Fitting a nanobody to an aromatic and acidic surface

A surface that mixes aromatic rings with acidic side chains asks two things of a binder: it must cover the rings, and it must offer polar partners to any carboxylates it shields from water. The site considered here, on a polymerase nucleotidyl transferase domain-containing protein from Bacteroidota, poses this problem. Every structure and binding outcome below comes from computation, with no experimental measurement.

Target sequence: MESLISNHLPEIKNLFKKYDVKEAYLFGSAARNDLKEDSDIDFLINFSNKSDFESYGNNYFDLLYALQDLLKRNVDLLAEETLSNPYLIESINQSKIQLI

Starting nanobody (VHH): QLQLQESGPGLVKPSETLSLTCTVSGGSISSYFTAWGWIRQPPGKGLEWIGHILASGRTYYNPSLENRVTISVDTSKNQFSLKLSSVTAADTAVYYCARREAGISSGSLLGFDYRGQGTLVTVSS

Co-folded model of the target and the binder:
């Protein structure tokens, strides 16, 4: 796990709680300690409530922009229910680190 | 089948307001899962994010521009718009409207997963 993530971990966890995230994982280059200057930070998340579409949308984008502001980098914020590619799922599962 | 089409004046005088409209076809702007945004590329420079708006009216702006930018949505016309006030020659750029879908990988054109063809706006006397 890159020091950028571990140094901000309390704030990251607070943002996940604020926006009703049930589970969250770091994956990709930041999880593998292979983060480059122009790399995105990759999170996989599950929201607690997906049935209120307006709240879901607002929480997703509020969380996205809050994470980008905190980390000063682009963030790729994947929702677990949108994953369908088995090769991507396997790759994520090999590198993912549980954050909450 | 989604199409995003920018429209508006190609020439704007300094100190005036740049005003663009994006017309969305082949999809609905009313989705709560989609952010609609503006990016620009000044001549010889990289892409710059301007901001996004959700169907709810909630907005997110680049802090360097937020004093001068307003993004609006008109769901009845399936359109969203950009107003950038007090323009200077530094605001000369190709302007793109763009889409960001919640929950999927953007592939990273500043977080967008789809954009229009772009329209050049020149700020000149």
């Amino acid at each position: 796990m890159e020091s950028l993530i571990s140094n901000h971990l309390p704030e990251i966890k607070n943002l996940f709680k604020k926006y009703d995230v049930k589970e969250a994982y770091l994956f990709g280059s930041a999880a593998r300690n292979d983060l480059k200057e122009d790399s995105d930070i990759d999170f996989l998340i599950n929201f607690s409530n997906k049935s209120d579409f307006e709240s879901y949308g607002n929480n997703y984008f509020d969380l996205l922009y809050a994470l980008q502001d905190l980390l000063k980098r682009n963030v790729d914020l994947l929702a677990e229910e949108t994953l369908s590619n088995p090769y991507l799922i396997e790759s994520i599962n090999q590198s993912k680190i549980q954050l909450i | 089948q989604l199409q995003l089409q920018e429209s508006g004046p190609g020439l704007v005088k300094p100190s005036e307001t740049l005003s663009l409209t994006c017309t969305v076809s082949g999809g609905s702007i009313s989705s709560y899962f989609t952010a609609w945004g503006w990016i620009r590329q000044p001549p010889g420079k990289g892409l710059e994010w301007i901001g996004h708006i959700l169907a709810s009216g909630r907005t997110y702006y680049n802090p360097s521009l937020e004093n001068r930018v307003t993004i609006s949505v008109d769901t009845s016309k399936n359109q969203f718009s950009l107003k950038l006030s007090s323009v200077t020659a530094a605001d000369t750029a190709v302007y793109y409207c763009a889409r960001r879908e919640a929950g999927i990988s953007s592939g990273s054109l500043l977080g967008f997963d789809y954009r229009g063809q772009g329209t050049l706006v020149t700020v000149s006397s």

Residues are numbered sequentially along each chain, not by an antibody scheme. The nanobody's CDR1 loop rests on the target's helical residues Phe53, Glu54 and Tyr56, while CDR2 covers target Asn58, Phe61, Asp62 and Tyr65. CDR3 reaches from target Tyr60 and Phe61 to Thr82 and a strand carrying Asp76 and Ala79. All substitutions are in the binder, and each variant is made from and compared with the current lead, initially the starting design.

The first variant combines R58H, G103L and S108R. Binder Arg58 touches target Asn58 and forms a salt bridge with Asp62, the Gly103 backbone hydrogen-bonds to target Tyr60, Ala79 and Thr82, and binder Ser108 makes no lasting contact. The combination is computed to be unfavorable. No reliable binding arrangement emerges, and the three effects cannot be separated.

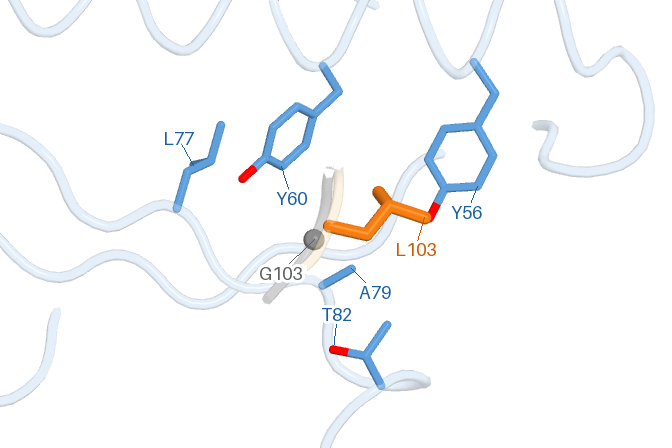
G103L near target Tyr60, Ala79 and Thr82, with the old side chain in gray, the new one in orange and target residues in blue. Each close-up shows one of several predicted models, with close polar atoms joined by dashes; the text follows the consensus of the predictions, so the two can differ.

Y60H replaces a CDR2 tyrosine that lies against target Phe61, Asp62 and Tyr65 and hydrogen-bonds to Asp62. This variant is expected to be a stronger binder and becomes the current lead. Histidine keeps all those contacts, while binder His52 gains target Phe61, binder Leu54 gains target Gly57, and binder Arg58 loses its packing against target Asp62. The smaller ring may let CDR2 settle more comfortably on the helix.

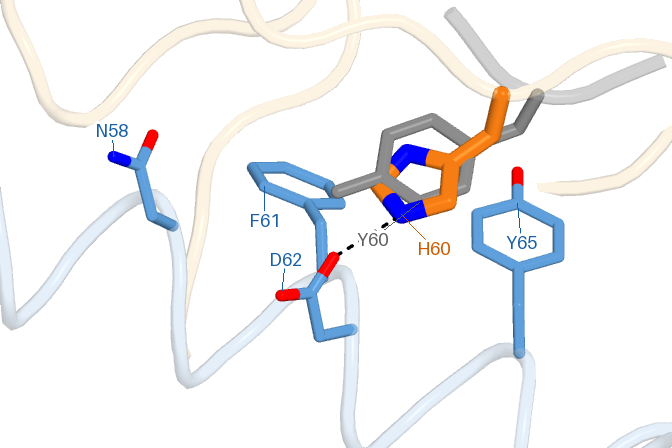
Y60H beside target Asn58, Phe61, Asp62 and Tyr65.

Binder Ser56, which touches target Glu54 and hydrogen-bonds to Asn58, is next changed by S56Y. The substitution is computed to be strongly unfavorable. The nanobody can no longer be placed with confidence, plausibly because a bulky phenol cannot fit where the short hydroxyl side chain meets the helix.

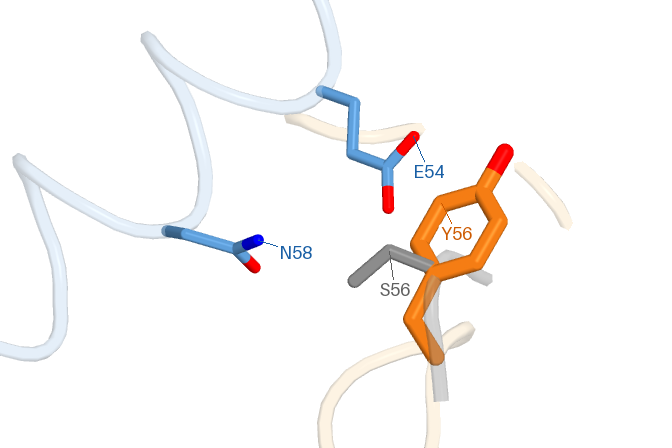
S56Y beside target Glu54 and Asn58.

L54V shortens a CDR2 leucine that covers target Gly57 and Phe61. A weaker binder is expected. Valine retains only Phe61, and packing is also lost at binder Trp49, His52 and Ser56. Glycine leaves a low spot on a helix surface, and valine probably lacks the reach to fill it.

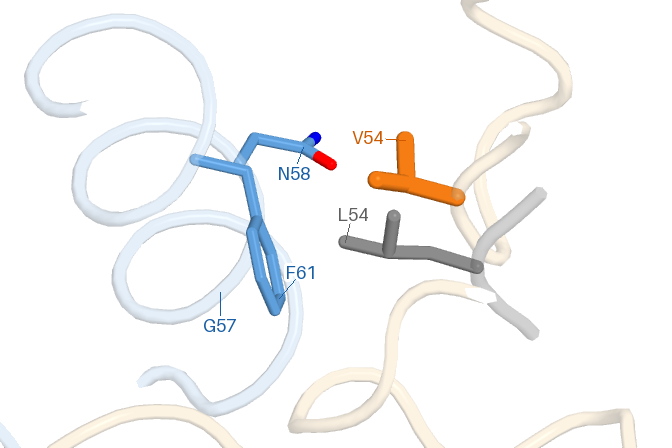
L54V facing target Gly57, Asn58 and Phe61.

L54R, H60Y and A102F are tried together. In the lead, Leu54 covers target Gly57 and Phe61, His60 meets target Phe61, Asp62 and Tyr65, and CDR3's Ala102 sits against target Tyr60 and Phe61. This set is computed to be highly unfavorable and yields no dependable complex. Crowding around target Phe61 is possible, since all three side chains grow.

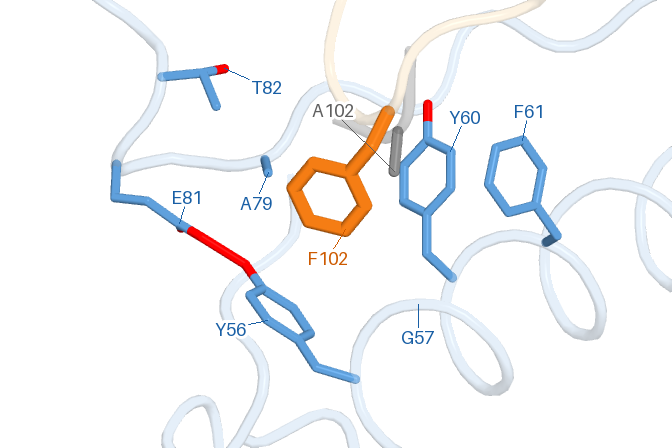
A102F among target residues including Tyr56, Tyr60, Phe61 and Thr82.

L54R alone exchanges the leucine over target Gly57 and Phe61 for a long, charged side chain. The variant is expected to bind more weakly. Arginine still touches Phe61, hydrogen-bonds to target Gly57 and Asn58, and forms a salt bridge with Asp62, but binder Ser56 loses its contacts and binder His60 leaves Phe61. The new polar bonds apparently do not repay the disturbance to their neighbors.

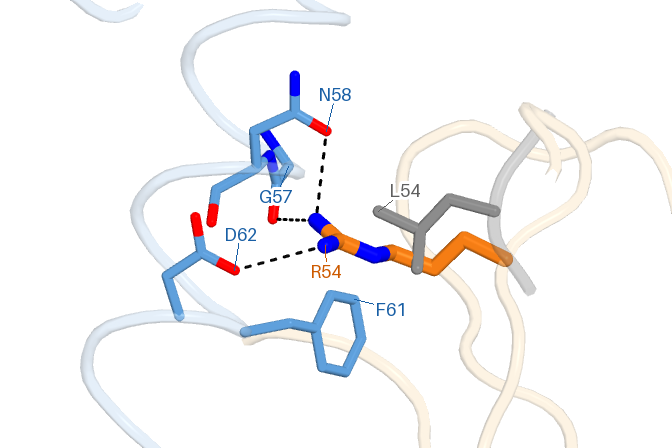
L54R with target Gly57, Asn58, Phe61 and Asp62.

Another variant carries Y32K, G103A and S105F. Binder Tyr32 rests on target Phe53 and Glu54, Gly103 makes its backbone bonds to target Tyr60, Ala79 and Thr82, and binder Ser105 hydrogen-bonds to target Asp76 while touching Leu78. The result is expected to be a much weaker binder. With no trustworthy bound structure, the loss cannot be traced to any one substitution.

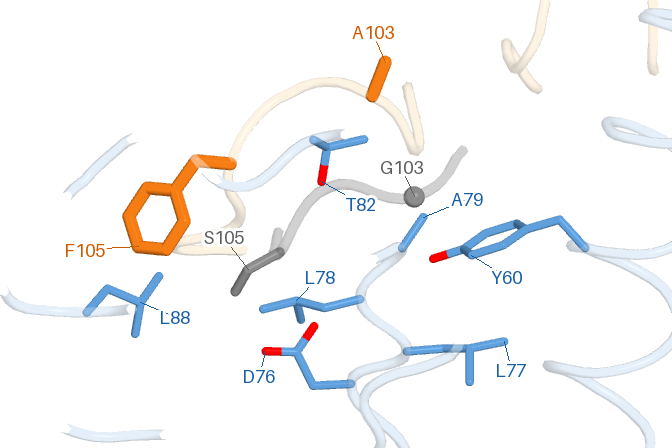
G103A and S105F, laid onto the earlier design's pose, near target Tyr60, Asp76, Leu78, Ala79 and Thr82.

G103I puts a branched side chain on the CDR3 residue whose backbone bonds to target Tyr60, Ala79 and Thr82. It is computed to be strongly unfavorable. Isoleucine touches Thr82 but makes none of those bonds, and although binder Ala102 takes over a bond to target Tyr60, binder Ser105 loses its bond to target Asp76. Glycine probably allows a close approach or backbone shape that isoleucine obstructs.

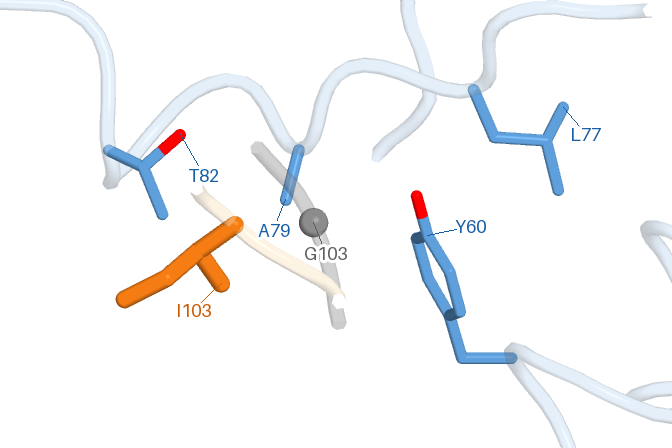
G103I next to target Tyr60, Leu77, Ala79 and Thr82.

Farther along CDR3, S105R replaces the serine that bonds to target Asp76 and touches Leu78. The substitution is computed to be favorable and joins Y60H in the current lead. Arginine keeps the Leu78 contact but drops the hydrogen bond, so the contacts do not explain the gain. Attraction to the nearby acidic groups of the target is one possibility.

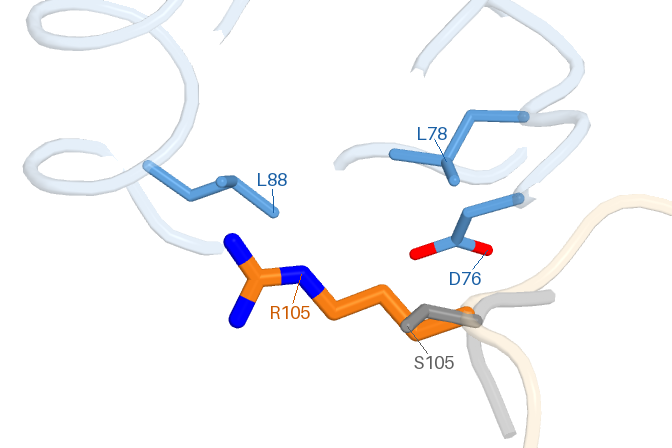
S105R near target Asp76, Leu78 and Leu88.

H60Y restores the original tyrosine where binder His60 now touches target Phe61 and Tyr65 and bonds to Asp62. The reversion is expected to give a much weaker binder. Yet tyrosine keeps these contacts and adds packing on Asp62 and a bond to its backbone, while binder His52 gains a bond to target Tyr65. The preference for histidine thus appears in both directions, though the contacts do not account for it.

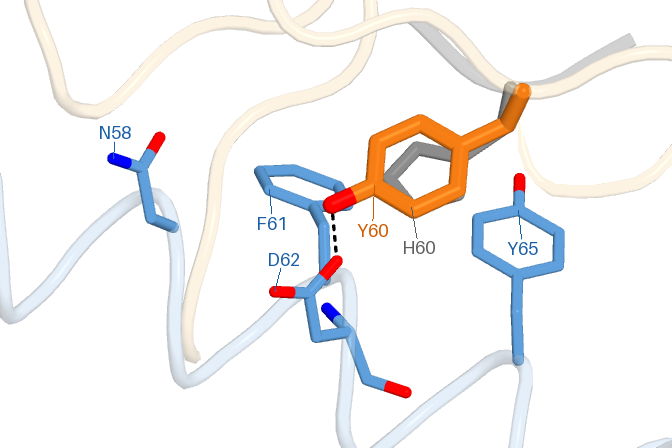
H60Y beside target Asn58, Phe61, Asp62 and Tyr65.

Y32A removes the CDR1 ring that lies on target Phe53 and Glu54. This change is computed to be unfavorable. Alanine reaches only Phe53, and the lost coverage seems to outweigh a new salt bridge between binder Arg105 and target Asp42.

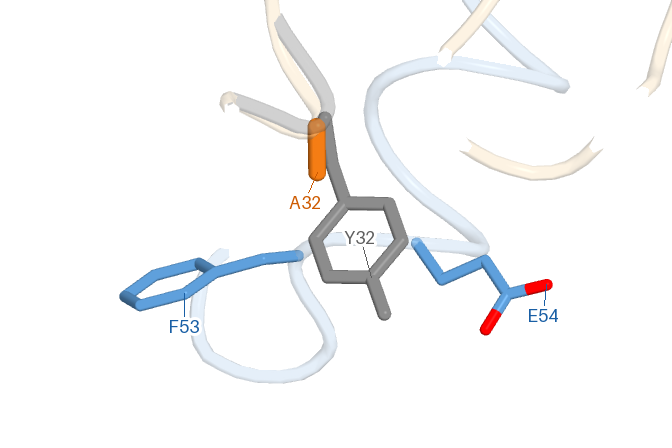
Y32A opposite target Phe53 and Glu54.

F33L, S56D and S106R alter all three loops. Binder Phe33 contacts target Phe53 and Tyr56, Ser56 meets target Glu54 and Asn58, and the Ser106 backbone bonds to target Asp76. Much weaker binding is expected. Arg106 keeps the backbone bond and adds target Asn74, but Leu33 loses target Phe53, Asp56 only grazes target Asn58, and binder His60 loses its bond to target Asp62. Repulsion between the new aspartate and target Glu54 may contribute, though it is not tested alone.

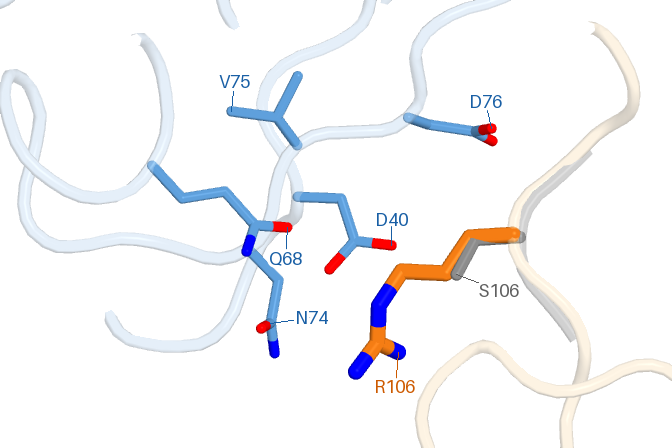
S106R near target residues including Asn74, Val75 and Asp76.

F33M, R58H and I104V also span the three loops. Binder Phe33 lies on target Phe53 and Tyr56, Arg58 touches target Asn58 and pairs with Asp62, and binder Ile104 rests on target Thr82. Together the substitutions are computed to be favorable, and all three enter the current lead. Met33 and Val104 keep their predecessors' partners, while His58 lies against target Asn58 and Asp62, with a hydrogen bond replacing the salt bridge. The same surface may be covered with less strain, but no single substitution can take the credit.

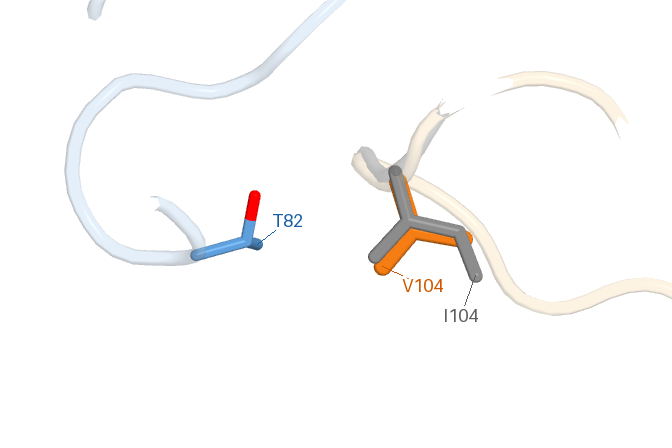
I104V against target Thr82.

The next variant combines Y32N, L54I and R100Y. The lead's Tyr32 covers target Phe53 and Glu54, its Leu54 covers target Gly57 and Phe61, and its Arg100 also leans on Phe61. The variant is expected to be a far weaker binder. All three replacements keep those partners, and Ile54 adds target Asn58. Binder Met33 loses target Phe53 while binder Arg105 gains contacts, which leaves so large a decline poorly explained.

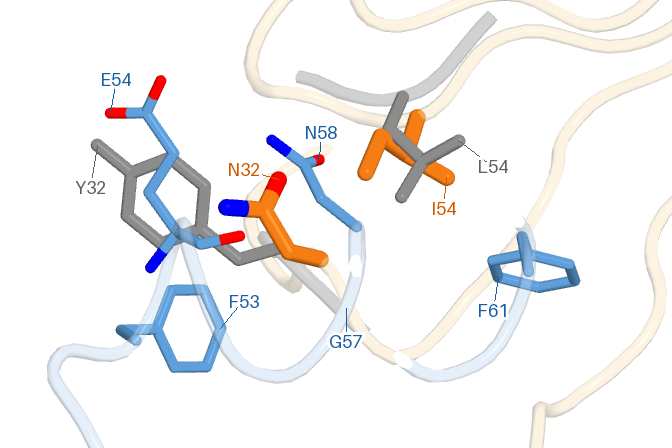
L54I and Y32N with target Phe53, Glu54, Gly57, Asn58 and Phe61.

Y32N is then grouped with S56Y and R100W, replacing the tyrosine on target Phe53 and Glu54, the serine bonded to target Asn58, and the arginine on target Phe61. The computed effect is strongly unfavorable, with no convincing placement of the nanobody. S56Y behaves this way by itself in an earlier lead, so it may be sufficient here.

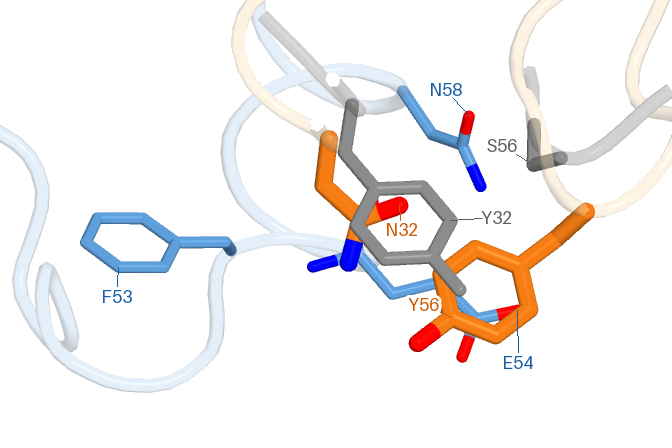
Y32N and S56Y near target Phe53, Glu54 and Asn58.

G103V places valine at the glycine whose backbone bonds to target Tyr60, Ala79 and Thr82. A much weaker binder is expected. Valine touches all three, along with target Tyr56, and preserves the bonds to Tyr60 and Thr82. However, the backbone pairing with Ala79 disappears, and binder Val104 leaves target Thr82. Isoleucine also breaks the Ala79 bond, suggesting that a branched side chain here holds the loop off the strand.

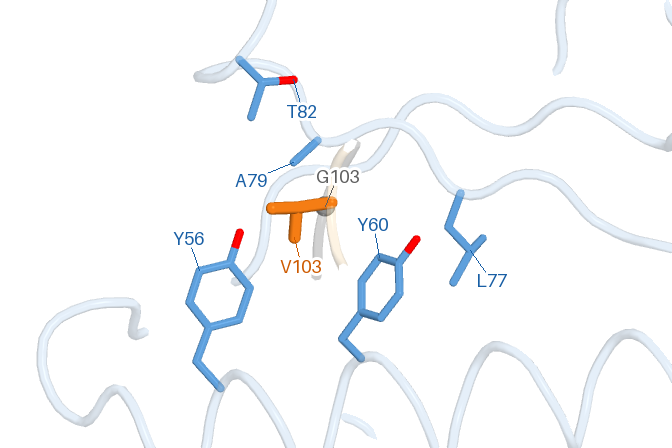
G103V among target Tyr56, Tyr60, Leu77, Ala79 and Thr82.

H58R, H60Y and R105A change residues that face carboxylates: both histidines hydrogen-bond to target Asp62, and Arg105 in this lead forms a salt bridge with target Asp76. The combination is computed to be highly unfavorable. Binder Arg58 and Tyr60 still engage Asp62, whereas Ala105 only touches target Leu78. The earlier H60Y result makes tyrosine a likely contributor, and the lost Asp76 pairing may add to the cost.

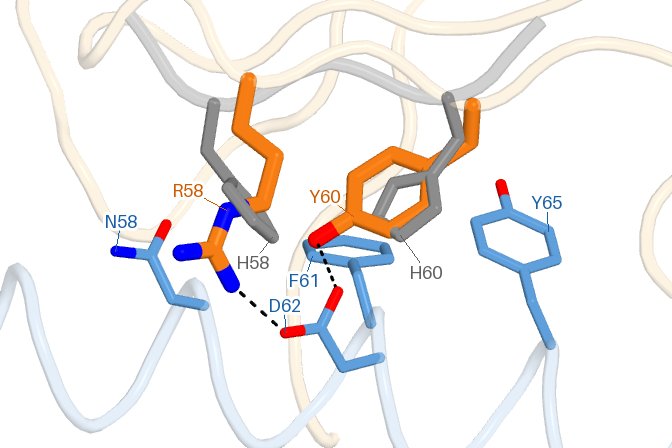
H60Y and H58R facing target Asn58, Phe61, Asp62 and Tyr65.

H52M replaces a CDR2 histidine lying against target Phe61 and Tyr65. This variant is expected to bind far more weakly. Methionine touches both rings, but packing is lost between binder Met33 and target Phe53, binder Leu54 and target Gly57, and binder His58 and target Asp62. The flat, rigid imidazole may help position the surrounding loops in a way a flexible chain cannot.

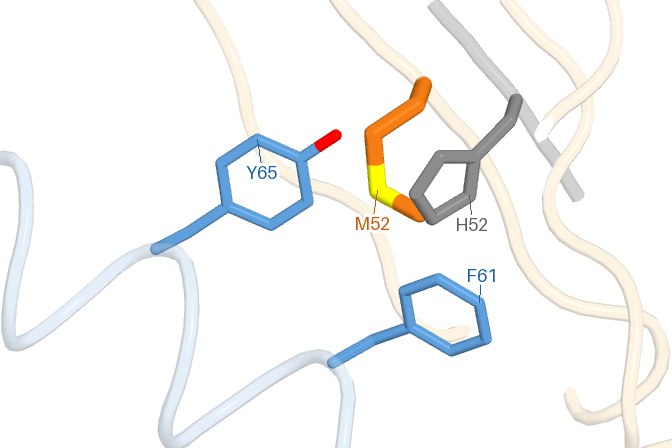
H52M against target Phe61 and Tyr65.

The best design overall carries F33M, R58H, Y60H, I104V and S105R. It is expected to be a much stronger binder than the starting nanobody, and its interface is predicted with confidence.

Final sequence: QLQLQESGPGLVKPSETLSLTCTVSGGSISSYMTAWGWIRQPPGKGLEWIGHILASGHTHYNPSLENRVTISVDTSKNQFSLKLSSVTAADTAVYYCARREAGVRSGSLLGFDYRGQGTLVTVSS

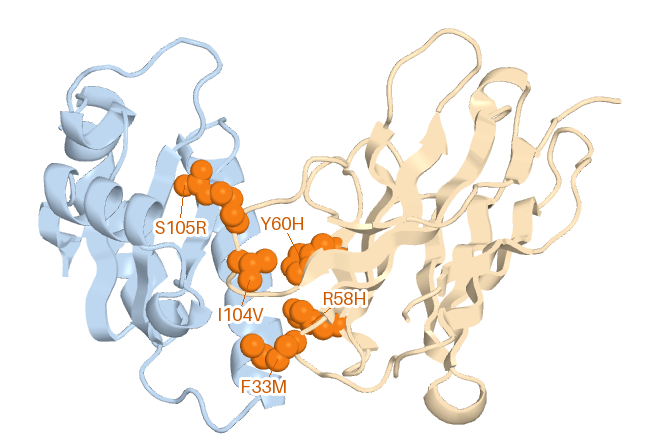
The whole final complex, with the target in pale blue, the binder in pale orange and the side chains that differ from the start as orange spheres.

On the target's helical face, the predictions favor close coverage of the aromatic rings. Binder His52 and Leu54, supported by Ala35, Trp49, Arg100 and Ala102, cover the patch around target Phe61 and Tyr65. In CDR1, a tyrosine at 32 and a sizable nonpolar residue such as methionine at 33 cover target Phe53 and its neighbors. Target Asn58 and Asp62 are best met by compact polar groups: serine at binder position 56, histidine at 60 and, less certainly because it is never tested alone, histidine at 58.

Along the strand, the predictions favor glycine at binder position 103 for backbone pairing with target Ala79, and arginine at 105 near target Asp76, with binder Val104 on target Thr82 and the Ser106 backbone bonded to Asp76. They disfavor a side chain at 103, tyrosine at 56 or 60, methionine at 52, alanine at 32, and a shorter or charged residue at 54. Above all, they discourage adding contacts at one position at the expense of the backbone bonds and packing around it.